# Nanobody mutations against a bacterial coiled coil protein

The target is a bacterial coiled coil domain-containing protein. Its binding site is a helical surface rich in charged side chains, with a few leucines and a tyrosine among them.

Target sequence: MGPKENMGLKEAYLANREAELKEWDAKILQLEAKAEQAQAQVKIHYYEQLESLRAKQTSVREKLHELKQNSGAAWETLKIGLENAWHDLKGGLTSAAAKFK

Starting nanobody (VHH): QVQLQESGGGLVQAGGSLRLSCAASGRISDIRFMGWFRQAPGKEREFVAAVHRILGSTYYADSVKGRFTISRDNAKNTVFLQMNSLKPEDTAVYYCAGLRWVLPNGREYEVDYWGKGTQVTVSS

Modelled complex:
């Protein structure tokens, strides 16, 4: 596998992750709208879930930013960190969506 | 689609204050953050401040921390930028923005909607 082919695979990986984040942004936006319309005591619990999701989104985007700035062995190590943060966000989103029903 | 309308720009002496306003209309539910960017002549547009439309969390560029305050009035879908202790280097066109997301300090972001801008000029 040549350097150009390897760079193409990294760009495809990053593009896929960006597209998935936009999809999740849309889902979280729907939860935010629902929380905004909720009654006061329920709203507090929804806001706690949303702030947790916002923190997880920030972590994922910070790690993605670092991944974009790196290559070689550093890229592979940073990719593992991104994937761990990714799974945490995905799990958090699933849990929050169930609780907002 | 979202429309953003800025107001409150003008001429002020160094050390003075201005308060910018931005009213949003249209499909407001498309926006997660509302915020401000600025562009000085010959420079790139830069992040100033943002507030999460629902959660109220605020983010600031380092250059304005402690001098500028972003706030919101969700009943009117309006955000404000209180600019205190203004310096000549704050002179710029200030743009209201609707953002999908933004990192702390504005290191990276995605803006879906821009206002037309309002001029702020700080004289020495």
């Amino acid at each position: 596998m040549g350097p150009k082919e390897n760079m193409g695979l990294k760009e495809a990986y990053l593009a896929n992750r960006e597209a998935e984040l936009k999809e999740w942004d849309a889902k979280i936006l729907q939860l935010e709208a629902k929380a905004e319309q909720a009654q006061a005591q329920v709203k507090i619990h929804y806001y706690e879930q949303l702030e947790s999701l916002r923190a997880k989104q920030t972590s994922v985007r910070e790690k993605l930013h670092e991944l974009k700035q790196n290559s070689g062995a550093a890229w592979e190590t940073l990719k593992i960190g991104l994937e761990n943060a990714w799974h945490d966000l995905k799990g958090g989103l699933t849990s929050a969506a169930a609780k907002f029903k | 689609q979202v429309q953003l309308q800025e107001s409150g720009g003008g001429l002020v002496q160094a050390g003075g204050s201005l308060r910018l306003s931005c009213a949003a209309s249209g499909r407001i539910s498309d926006i997660r953050f509302m915020g401000w960017f600025r562009q000085a002549p010959g420079k790139e547009r830069e992040f100033v401040a943002a507030v999460h439309r629902i959660l109220g969390s605020t983010y600031y560029a380092d250059s304005v921390k402690g001098r500028f305050t972003i706030s919101r009035d969700n009943a009117k879908n309006t955000v404000f930028l209180q600019m205190n202790s203004l310096k000549p280097e704050d002179t710029a066109v200030y743009y209201c923005a609707g953002l999908r997301w933004v990192l702390p300090n504005g290191r990276e972001y995605e803006v879906d909607y821009w206002g037309k801008g309002t001029q702020v000029t700080v004289s020495s």

Numbering is sequential along each chain, with no antibody scheme applied. All structures and binding outcomes were computed, and none was measured. Each variant was compared with its parent, the best design up to that point.

## R32M + L55Y

With R32M + L55Y, predicted affinity fell sharply. Binder R32, in CDR1, had formed salt bridges with target D25 and E32, lain against L29 and hydrogen-bonded to Q57. Binder L55, in CDR2, had rested on target Y47, L50 and R54. The variant could not be placed reliably, and neither mutation could be blamed individually.

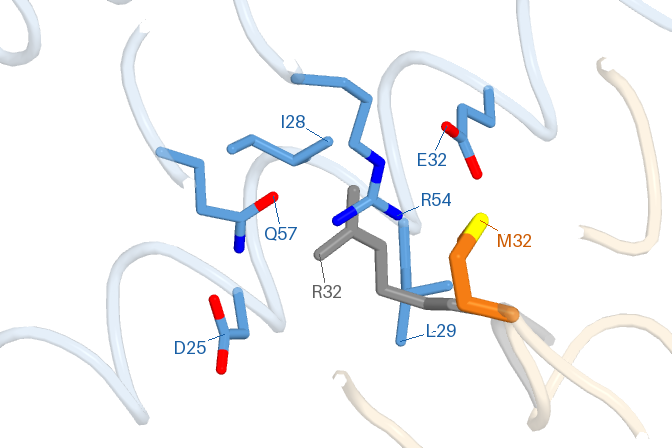
R32M near target D25, L29, E32 and Q57, with the old side chain gray, the new one orange and target residues blue. Here and below, any dashes link polar atoms that lie close in one sampled model; the text goes by what most predictions agree on, which may be fewer bonds.

## R32S

Carrying R32S, the binder was predicted to interact more strongly than its parent. Serine gave up arginine's salt bridges and hydrogen-bonded to target E32 and R54. Binder L55 traded target R54 for E51, and binder Y59 lost its hydrogen bond to target R54. In CDR3, R100 no longer sat close to the like-charged target K22, although E110 now approached target D25. A small polar residue may have let the loops settle better. This variant became the parent.

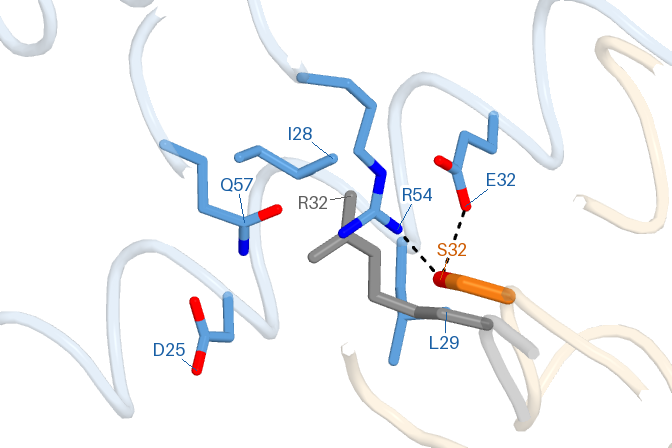
R32S beside target D25, E32, R54 and Q57.

## L103I + E108M

The L103I + E108M variant was expected to bind far less avidly than the parent. In CDR3, L103 had lain against target T58 and E62, while E108 had touched and hydrogen-bonded to target H65. Methionine cannot offer that carboxylate, and isoleucine branches closer to the backbone. Either could have mattered, but no dependable pose emerged.

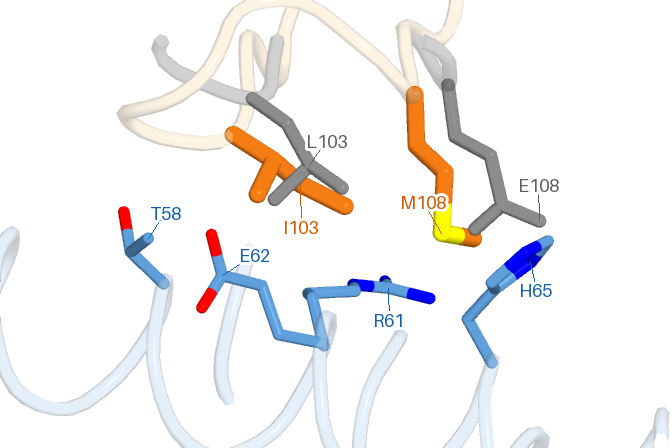
L103I + E108M overlaid on the parent's pose, near target T58, E62 and H65.

## S32E + R107N

In the S32E + R107N variant, the modelled hold on the target was much weaker. Binder S32 had hydrogen-bonded to target E32 and R54, and binder R107, in CDR3, had leaned on target H65. The new glutamate may have been repelled by target E32, though the uncertain pose and second mutation left this unresolved.

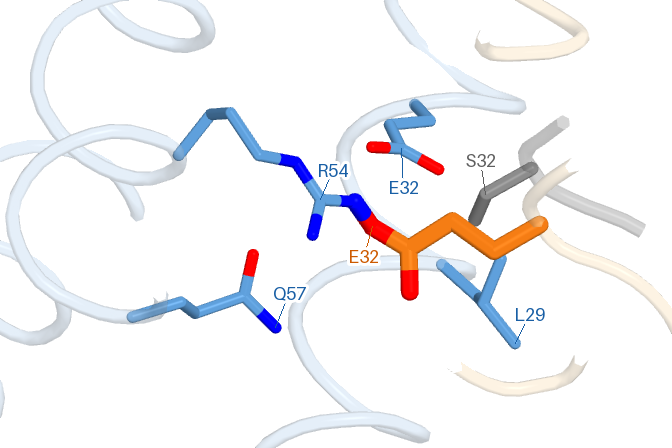
S32E near target L29, E32, R54 and Q57.

## L103F

With L103F, the predicted bond was far weaker than in the parent. Phenylalanine kept leucine's contacts with target T58 and E62 and also reached R61. These contacts did not explain the loss, though a rigid ring may fit this surface less comfortably.

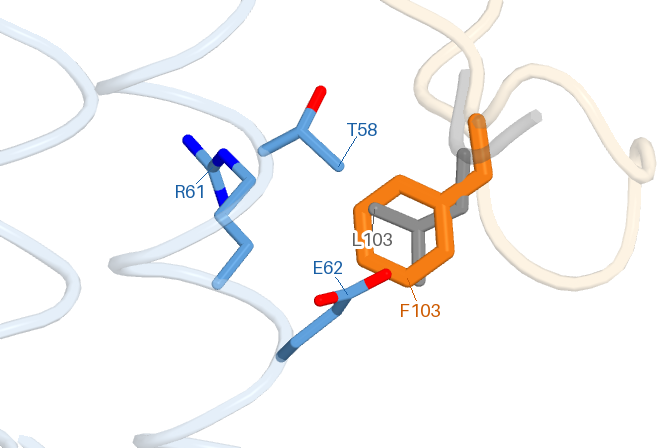
L103F beside target T58, R61 and E62.

## F33L + L103I

F33L + L103I greatly lowered the expected affinity. Binder F33, in CDR1, had only grazed target R54, whereas L103 had sat against target T58 and E62. The complex was too uncertain to interpret. L103I had again accompanied a large loss, but again with a second mutation.

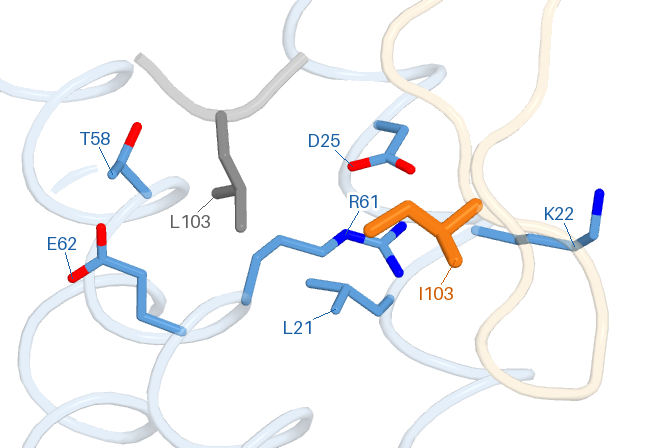
L103I, with the variant overlaid on the parent's pose, near target T58, R61 and E62.

## L55N + L103W

Carrying L55N + L103W, the binder formed a much weaker predicted interaction, with no trustworthy pose. Asparagine put a polar amide where leucine had covered target Y47, L50 and E51. Tryptophan added bulk by target T58 and E62, where phenylalanine had already fared poorly. Both were plausible causes.

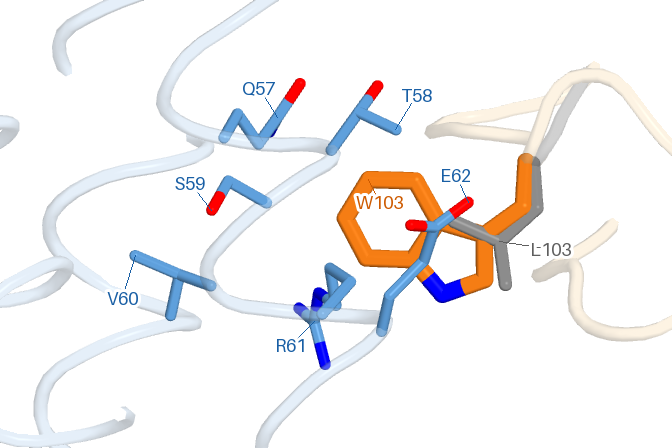
L103W, with the variant overlaid on the parent's pose, near target T58, R61 and E62.

## I54L + R107V

The I54L + R107V variant was predicted to bind more avidly than the parent. In CDR2, leucine kept isoleucine's packing against target E32 and E36 but lost Y47. Valine only brushed target H65, on which arginine had rested. Reduced contact did not explain the gain, and neither mutation could take sole credit. Both were carried forward in the new parent.

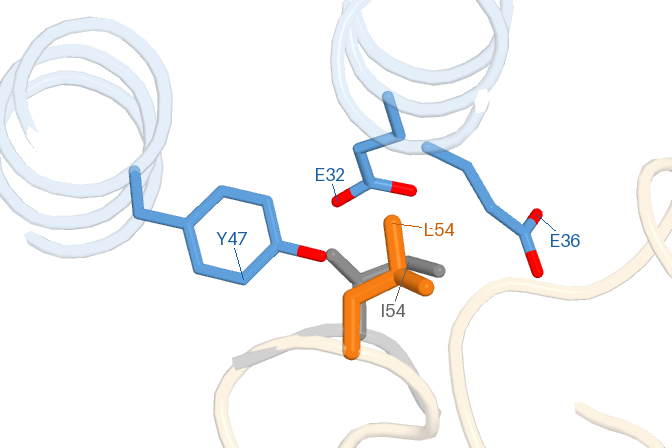
I54L beside target E32, E36 and Y47.

## H52F + L55F

In the H52F + L55F variant, the computed hold was far weaker. Binder H52, in CDR2, had touched and hydrogen-bonded to target E32. Phenylalanine, lacking a polar group, lay against target R54 instead, while binder F55 retained target Y47, L50 and E51. The pose shifted, and CDR3 lost W101's hydrogen bond to target D25 and P104's contact with target T58.

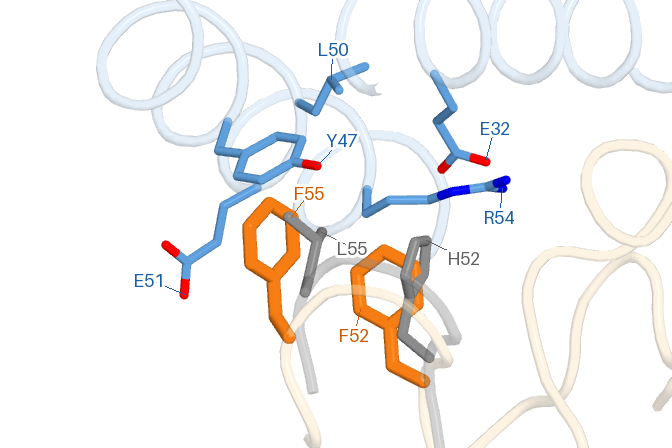
H52F + L55F near target E32, Y47, L50, E51 and R54.

## L54Y

With L54Y, the modelled bond was much weaker than in the parent. Tyrosine kept the packing against target E32 and E36, reached Y47 and hydrogen-bonded to E36. The added contacts offered no explanation, although the ring may have been too bulky here.

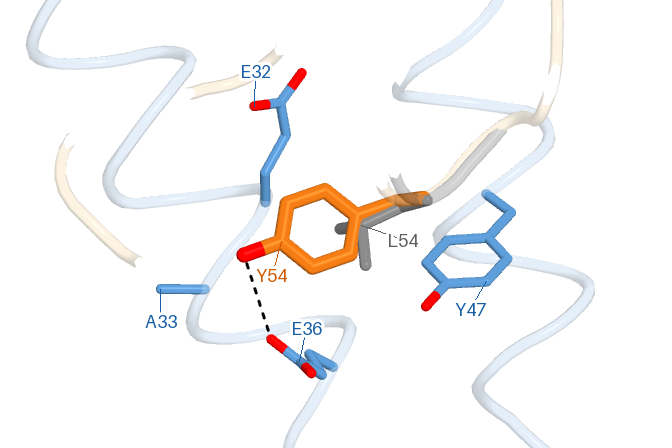
L54Y beside target E32, E36 and Y47.

## H52R

H52R cut the predicted affinity steeply. Arginine might seem a natural partner for target E32, but it lost histidine's contacts there. It lay against target R54 and hydrogen-bonded to that residue's backbone, bringing positive charges together. The lost bond and the repulsion probably both contributed.

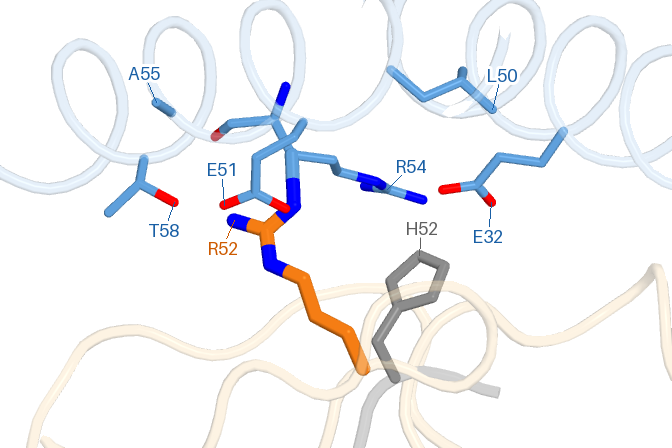
H52R near target E32 and R54.

## H52L + L55I

Carrying H52L + L55I, the binder had a far weaker computed interaction than its parent. Binder L52 also left target E32 for R54, and binder I55 kept target L50 and E51 but lost Y47. Binder W101 again lost its bond to target D25, and P104 its contact with target T58. Every replacement of H52 had abandoned target E32, suggesting that this contact anchored CDR2.

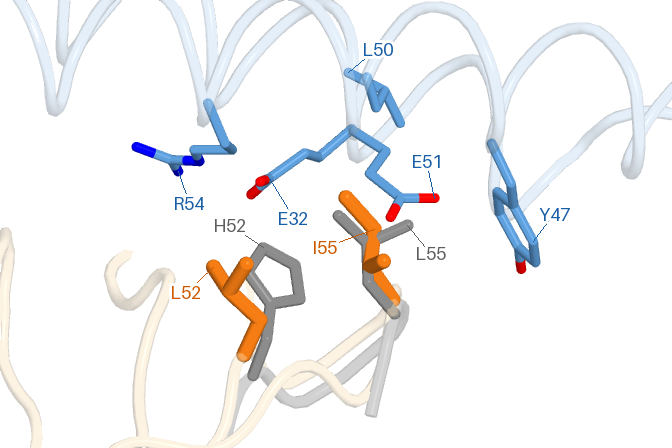
H52L + L55I near target E32, Y47, L50, E51 and R54.

## L54R

The L54R variant was expected to bind less avidly than the parent. The binder's new arginine still lay against target E32 and E36 and added salt bridges to both, while binder L55 regained target R54. The cost of desolvating and ordering a long charged side chain may have outweighed these gains.

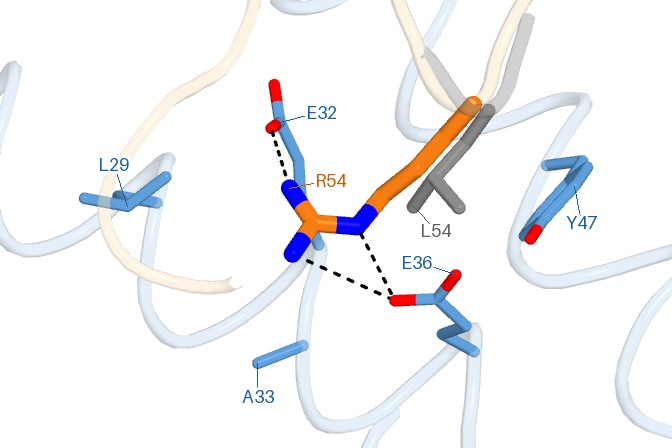
L54R beside target E32 and E36.

## L54D + E110Q

In the L54D + E110Q variant, the predicted hold was much weaker, and the binder's placement was unreliable. Aspartate put a negative charge where leucine had met target E32 and E36, a likely source of repulsion. Glutamine removed binder E110's like charge near target D25, but any benefit could not be separated out.

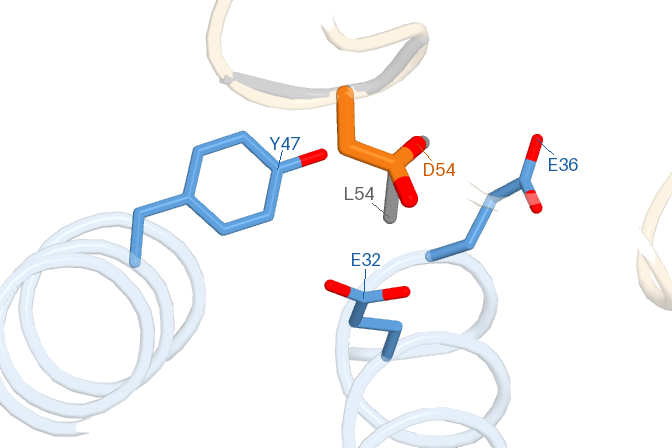
L54D, with the variant overlaid on the parent's pose, near target E32, E36 and Y47.

## V102L

With V102L, the predicted bond was about as strong as in the parent. Neither side chain at this CDR3 position touched the target consistently, which probably explained the tolerance. Valine was retained.

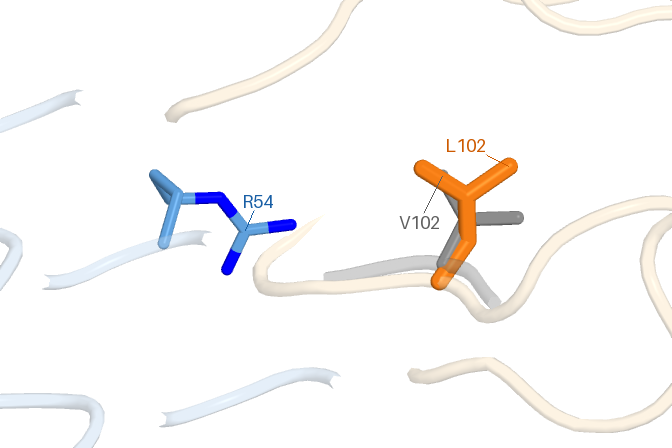
V102L with target R54.

## R53L

R53L sharply reduced the expected affinity and left no credible pose. Binder R53, in CDR2, had formed a salt bridge with target E36, which leucine cannot make. As the only mutation, it suggested that this pairing helped position the binder.

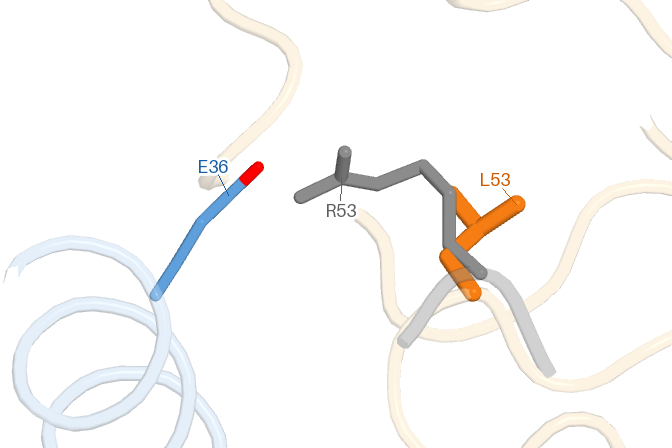
R53L overlaid on the parent's pose, near target E36.

## The final design

The best design carried R32S + I54L + R107V. It had a confidently modelled interface and was predicted to bind far better than the starting nanobody.

Final sequence: QVQLQESGGGLVQAGGSLRLSCAASGRISDISFMGWFRQAPGKEREFVAAVHRLLGSTYYADSVKGRFTISRDNAKNTVFLQMNSLKPEDTAVYYCAGLRWVLPNGVEYEVDYWGKGTQVTVSS

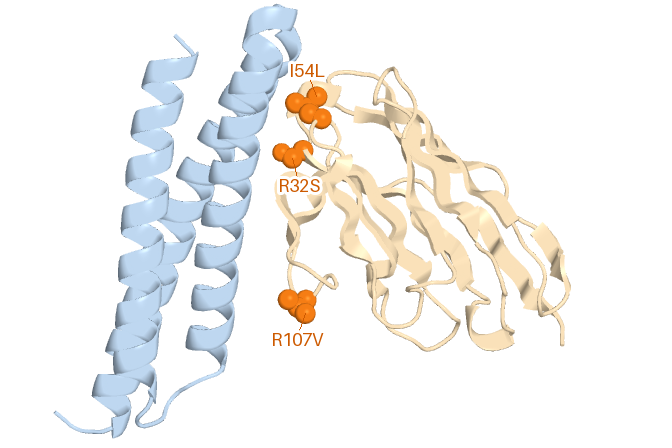
The final complex, with the target pale blue, the binder pale orange and the side chains that differ from the start as orange spheres.

## What the target wants from a binder

The predictions favored specific polar partners for the target's acidic patch: a small serine at binder 32 and histidine at 52, both hydrogen-bonding to target E32, and arginine at 53 pairing with target E36. Alongside them, they favored medium-sized aliphatic side chains, with binder L54 against target E32 and E36, L55 against Y47, L50 and E51, and L103 against T58, R61 and E62. The case for L55 rested on paired mutations only.

CDR3 completed the modelled interface. Binder R100 lay against target D25 and L29, W101 engaged D25 and R61, P104 touched T58, and E108 bonded to H65 and K68. None of these binder residues was tested alone.

The predictions argued against replacing binder H52 or R53, aromatic rings at binder 54 or 103, and arginine at binder 32 or 54. Acids at those last two positions were also suspect, though tested only with other mutations. On this charged surface, side-chain fit appeared to matter more than extra salt bridges.